Biochemist: A leucine sits amid the histidines and charged residues of one helix in our target, a Sphingomonadales ferredoxin.

The target sequence is: MKHCIDLCHDCHRVCLETLAHCLSLGGKHAEAGHINALLDCITTCSACVDLMTRNSPIHAQMCATCAEACRRCAESCEAMDDPQCRRCAEVCRACEASCREMGALAHHHA

The starting 80-residue minibinder is: SSREELEREARELEREIAREYEALEYLKEALRKIAKLVKETGSEEYERIYKELERIERRVERRIRRLERELERIERELRR

Modelled complex:
């Protein structure tokens, strides 16, 4: 759990850095679809940190949602020919994998 | 020991607070940049993004204040 929390913290921070960077570049980098993918990742990572830190009984369900947001954000960033976006995608892919593993815990009792 | 647990908690809080301040710095930069795009384009979608970033900024600021109060409490206990 601590590892996933650390990855979500990193992802949240890097997505905000990348958001500021992309808004500065403009053009396709600032298109709303891309910006919204970053925001979805920012919001879900923040929620994951809060729920995991409190060991909320619904943290695994939030992690599953966060994994999907990270996947979509990584794909959006990977479409950009840009070093910062490439770094963001790598961080998002690591977070996705960790959150997907954590989210799998929500299904073992179904 | 109880003192060692409090010291570990304090260090974890310090790291978390530092991460939140770094996130807040990027958030303020993003707010400045989106405000410029709103002014240049008049886009309702960018305006909605701007307002969402403002809400995120307020959430981060509240979380920092909460974490700082908790750290101060632990630091007082450690001085006993």
């Amino acid at each position: 759990m601590k590892h996933c929390i650390d990855l979500c913290h990193d992802c949240h921070r890097v997505c905000l850095e990348t958001l500021a960077h992309c808004l500065s570049l403009g053009g396709k980098h600032a298109e709303a679809g891309h910006i919204n993918a970053l925001l979805d990742c920012i919001t879900t990572c923040s929620a994951c940190v809060d729920l995991m830190t409190r060991n909320s009984p619904i943290h695994a369900q939030m992690c599953a949602t966060c994994a999907e947001a990270c996947r979509r954000c990584a794909e959006s960033c990977e479409a950009m020919d840009d070093p910062q976006c490439r770094r963001c995608a790598e961080v998002c892919r690591a977070c996705e994998a960790s959150c997907r593993e954590m989210g799998a815990l929500a299904h073992h009792h179904a | 020991s109880s003192r060692e647990e409090l010291e570990r908690e304090a260090r974890e809080l310090e790291r978390e607070i530092a991460r939140e301040y770094e996130a807040l710095e990027y958030l303020k930069e993003a707010l400045r940049k989106i405000a410029k795009l709103v002014k240049e384009t008049g886009s309702e979608e960018y305006e909605r993004i701007y307002k969402e970033l403002e809400r995120i900024e307020r959430r981060v600021e509240r979380r920092i204040r909460r974490l700082e109060r908790e750290l101060e409490r632990i630091e007082r206990e450690l001085r006993r």

Structural biologist: That leucine is L16, and it faces the binder's first helix. Every structure and change in binding here is predicted, not measured.

Biochemist: The first trial is Y26L with I34V, both in helix 1. Binder Y26 lies against target R13, L16 and E17, and I34 against target L23. Is the variant predicted to bind more weakly or more strongly than the parent, our best design so far?

Structural biologist: More weakly, most likely. V34 still reaches L23, but L26 loses R13, and packing against target H9 and A20 disappears elsewhere. Two smaller side chains may loosen the helix's fit.

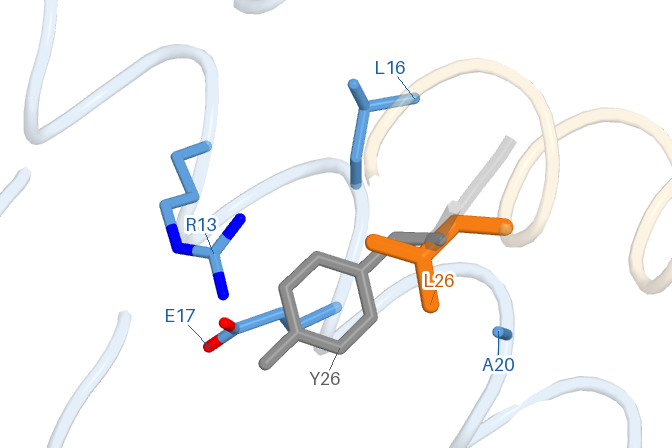
Y26L near target R13, L16, E17 and A20, with the old side chain gray, the new one orange and target residues blue. In every panel, a dashed line is a polar contact in that particular model; the text goes by what most predictions agree on, which may be fewer bonds.

Biochemist: Binder Y21 has no stable target contact, and E52, in helix 2, grazes target L39 and T43. What would you expect Y21F with E52S to do to binding?

Structural biologist: Probably nothing, so the parent stays. F21 makes no lasting contact either, and S52 only brushes L39. Both positions seem peripheral.

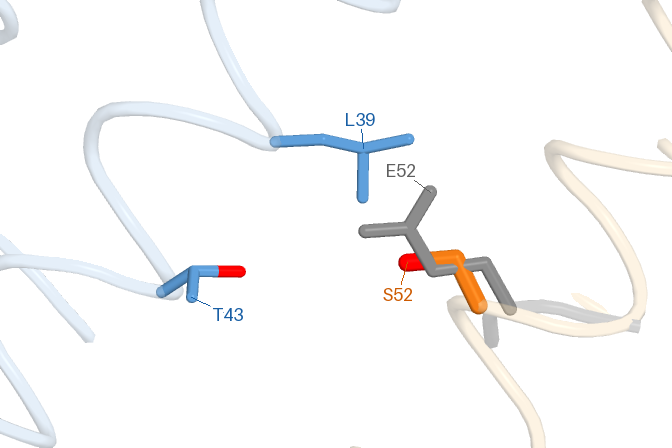
E52S near target L39 and T43.

Biochemist: Binder L27 rests on target L16, and I34 on target L23. Does L27F with I34Y impair predicted binding?

Structural biologist: Yes, severely. No reliable bound arrangement emerges. The rings may be too bulky for spaces that suit aliphatic chains.

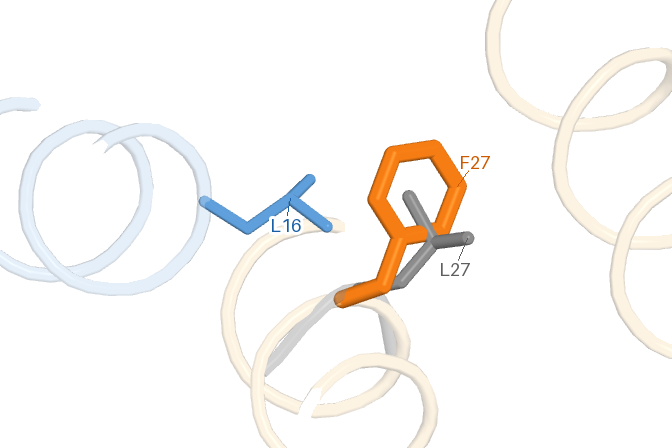
L27F, overlaid on the parent's pose, near target L16.

Biochemist: Binder A30 nestles against target L19 and A20, while K33 touches target L23 and hydrogen-bonds to S24. Would A30E with K33M be expected to bind more weakly or more strongly?

Structural biologist: Far more weakly, most likely. The binder cannot be placed with confidence. Burying glutamate against nonpolar residues could be costly, though methionine may contribute.

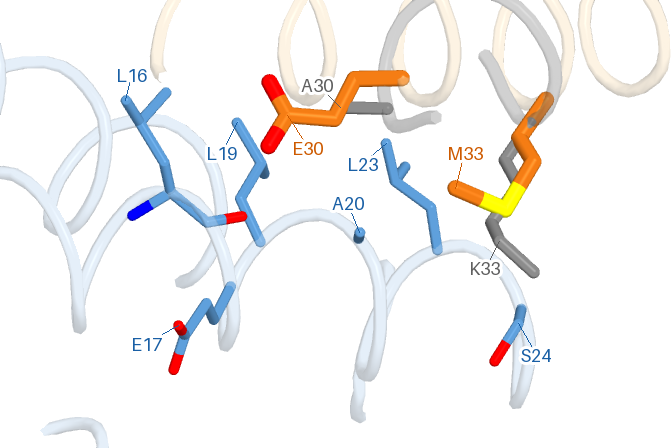
A30E and K33M near target L19, A20, L23 and S24.

Biochemist: Binder L27 contacts target L16, while E45 touches target A32 and hydrogen-bonds to N36. What is L27Y with E45V expected to do to binding?

Structural biologist: Probably weaken it greatly. There is no dependable complex to inspect. A ring at 27 may again crowd L16, and valine cannot make glutamate's hydrogen bond.

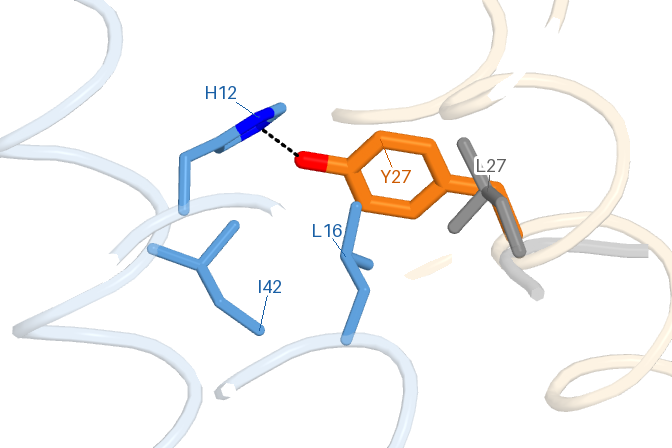
L27Y near target H12, L16 and I42.

Biochemist: Does L27M with E29R impair modelled binding? The old residues meet target L16 and A20, respectively.

Structural biologist: Yes, predicted binding is impaired. M27 keeps L16, but R29 scarcely reaches A20, and binder E16 leaves target H9. The thinner packing may explain it.

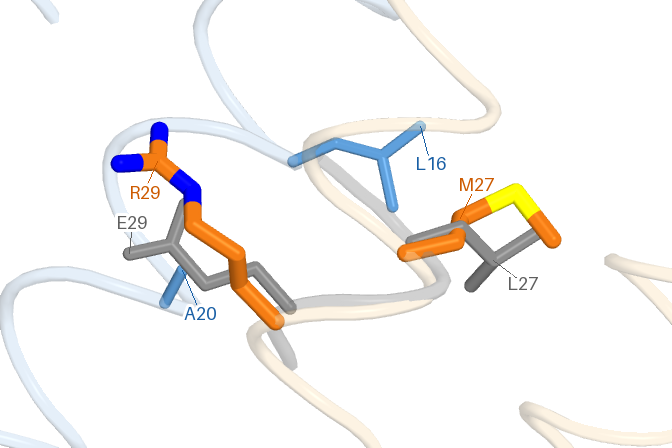
L27M and E29R near target L16 and A20.

Biochemist: Binder A30 faces target L19 and A20, and R59 skims target T43. Is A30L with R59N predicted to bind more weakly or more strongly?

Structural biologist: Much more weakly, most likely, with no trustworthy pose. I suspect leucine holds the helices apart where alanine lets them close, but its effect is not isolated.

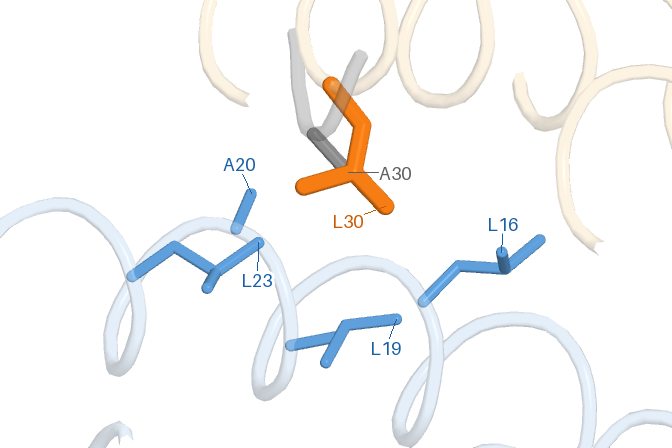
A30L near target L16, L19, A20 and L23.

Biochemist: Binder Y26 covers target R13, L16 and E17, and I49 meets target I35 and L39. What do you expect from Y26N with I49T?

Structural biologist: Far weaker binding is predicted. The model settles on no convincing complex. Smaller, polar residues plausibly give up hydrophobic contact on both binder helices.

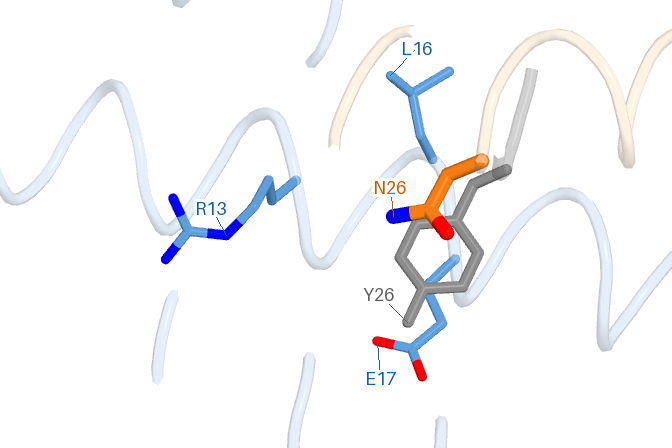
Y26N near target R13, L16 and E17.

Biochemist: Binder E20 grazes target H9, and E22 forms a salt bridge with target R13. Does E20K with E22D impair computed binding?

Structural biologist: Yes, the predicted loss is large, and the pose is uncertain. Aspartate may be too short for the bridge, or lysine's positive charge may be unwelcome.

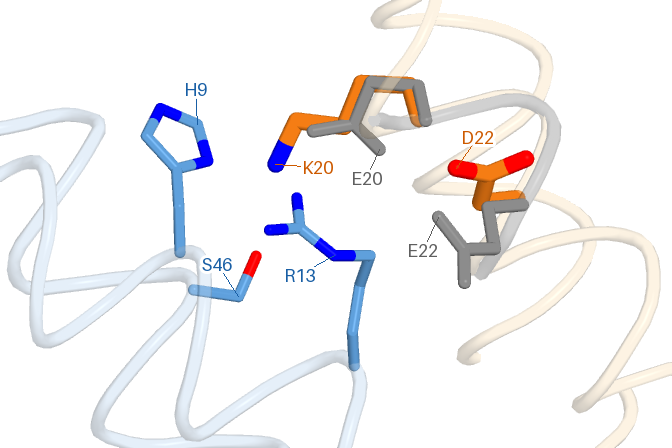
E22D and E20K near target H9, R13 and S46.

Biochemist: E20S with K33Y replaces that same glutamate and the lysine lying on target L23 and S24. Is predicted binding weaker or stronger?

Structural biologist: Far weaker, most likely. Without a credible pose, I can only suggest that tyrosine fits poorly or that E20 matters more than its light contact implies.

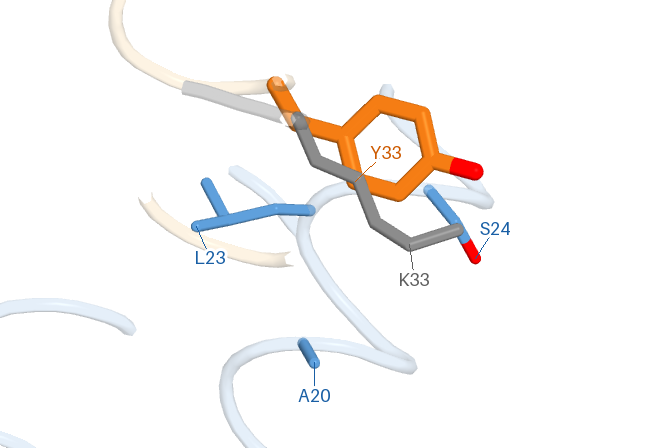
K33Y near target A20, L23 and S24.

Biochemist: Binder E45 meets target A32 and N36, and I49 meets target I35 and L39. What would you expect E45W with I49Q to do to binding?

Structural biologist: Probably weaken it. W45 lies against A32 and I35 but loses the N36 hydrogen bond, and Q49 only brushes N36 and L39. Glutamine probably suits this nonpolar patch poorly.

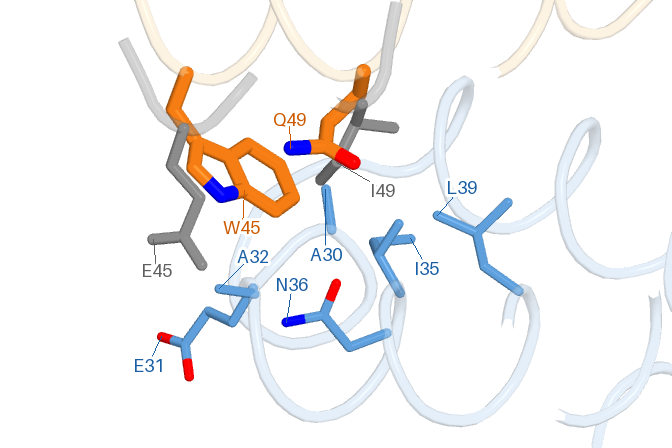
E45W and I49Q near target A32, I35, N36 and L39.

Biochemist: Binder E16 and R19 both touch target H9, and R19 forms a salt bridge with target D6. Is E16S with R19H expected to impair binding?

Structural biologist: Yes, modelled binding is impaired. S16 hydrogen-bonds to H9, and H19 touches H9 and hydrogen-bonds to target R13. These bonds may not repay the lost D6 bridge.

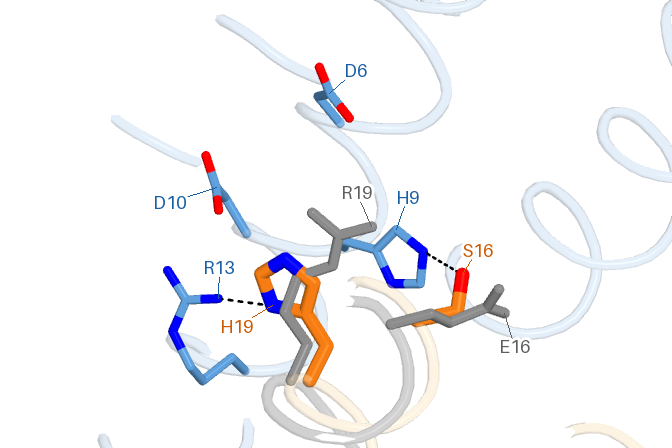
R19H and E16S near target D6, H9 and R13.

Biochemist: Binder A23 just reaches target H12 and L16, and I56 skims target L39, I42 and T43. Would A23M with I56L be expected to bind more weakly or more strongly?

Structural biologist: Far more weakly, most likely. M23 presses on target R13 and L16, and L56 grazes L16 and I42, but binder E16 and L53 lose target H9 and L39, respectively. Methionine may act as a wedge.

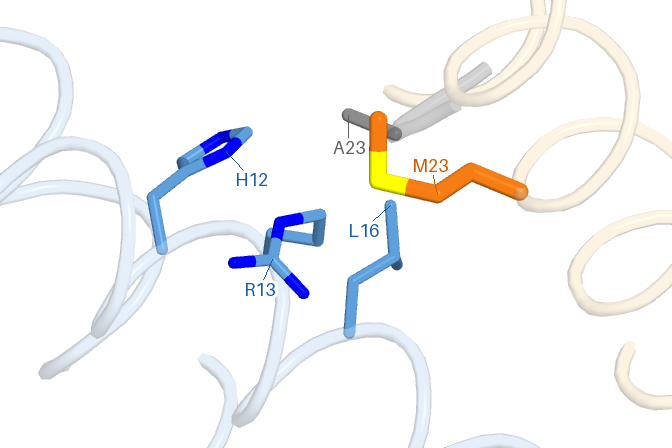
A23M near target H12, R13 and L16.

Biochemist: Binder Y26 lies across target R13, L16 and E17, and L53 against target L19 and L39. What is Y26L with L53I predicted to do to binding?

Structural biologist: Probably strengthen it, and this becomes the parent. L26 keeps L16 and E17, and I53 keeps both leucines, while binder E22 loses its salt bridge and E45 its hydrogen bond. The contacts don't explain the gain. Since Y26L fares worse alongside I34V, its partner substitution seems to matter.

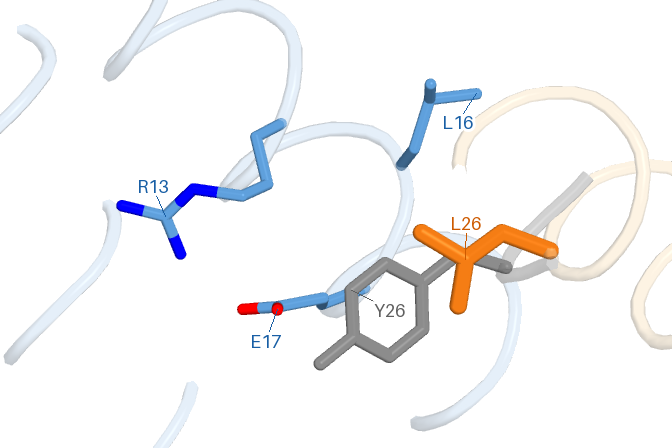
Y26L near target R13, L16 and E17.

Biochemist: In this parent, A23 lightly touches target H12 and L16, as E52 does target L39 and T43. Does A23M with E52L impair modelled binding?

Structural biologist: Yes, badly, in the prediction. M23 contacts target H12, R13 and L16, and L52 settles on L39, but binder R19 and E22 lose target H9 and R13, respectively. Both A23M variants suffer, which suggests excess bulk at 23.

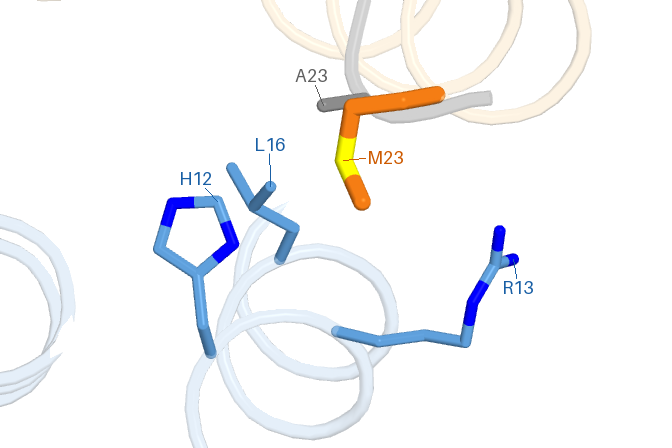
A23M near target H12, R13 and L16.

Biochemist: Binder K33 leans on target L23 and S24, while V60 has no consistent contact. Is K33G with V60A predicted to bind more weakly or more strongly?

Structural biologist: More strongly, most likely, so both carry forward. G33 hardly meets L23, A60 has no stable contact, and binder I53 loses target L19. Less bulk might ease the fit, but the contacts offer no clear reason, and neither substitution can take sole credit.

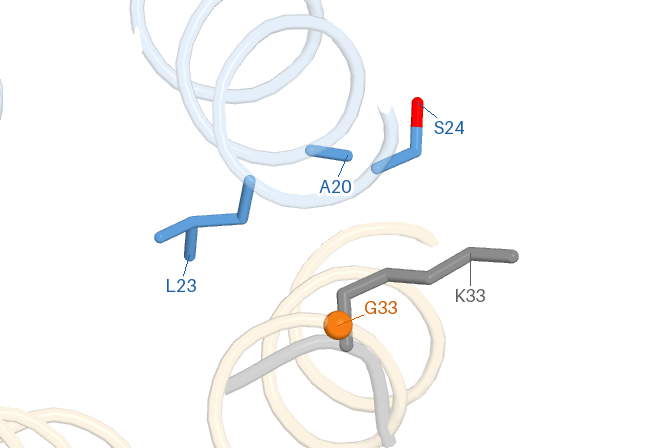
K33G near target A20, L23 and S24.

Biochemist: Binder E29 rests on target A20, and E52 brushes target L39. What would you expect E29D with E52Q to do to binding?

Structural biologist: Probably nothing, so the parent stays. D29 and Q52 only graze those same residues. Binder E22 loses contact with target R13 but also escapes the like charge of target E17, which may even out.

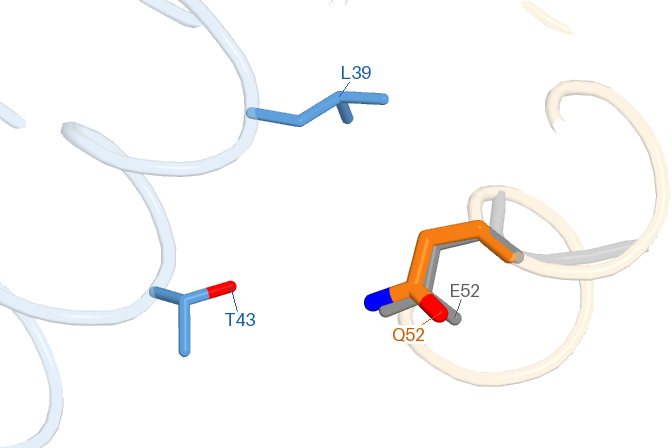
E52Q near target L39 and T43.

Biochemist: Which design is best overall?

Structural biologist: The one carrying Y26L, K33G, L53I and V60A, which is predicted to bind far better than the start.

Its sequence is: SSREELEREARELEREIAREYEALELLKEALRGIAKLVKETGSEEYERIYKEIERIERRAERRIRRLERELERIERELRR

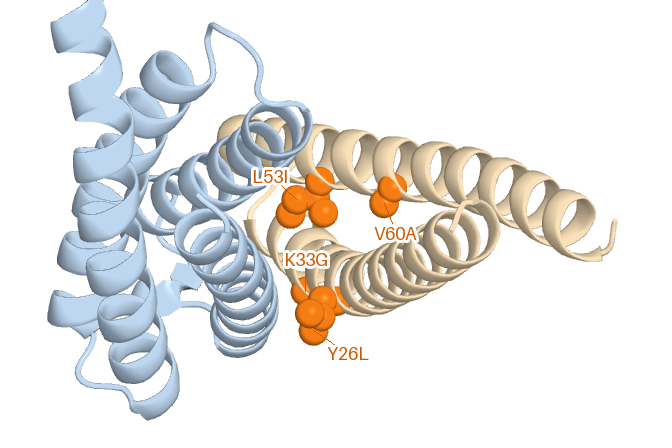
The final complex, with the target pale blue, the binder pale orange and side chains that differ from the start as orange spheres.

Biochemist: What does this target want from a binder?

Structural biologist: The predictions favor a compact, aliphatic face: binder L26 and L27 on target L16, binder A30 against target L19 and A20, binder I34 on target L23, and binder I49 on target A32 and I35. Around it, they favor long polar side chains. Binder R19 hydrogen-bonds to target H9, E22 lies against target R13, Y46 bonds to the backbone of target A30, and R63 pairs with target D50.

They also favor alanine at binder position 23, isoleucine at 53 together with leucine at 26, and glycine at 33 together with alanine at 60. They disfavor larger residues at 23 and 30, aromatic rings at 27, and polar residues at 49. Because the substitutions come in pairs, each preference for a single position remains an inference.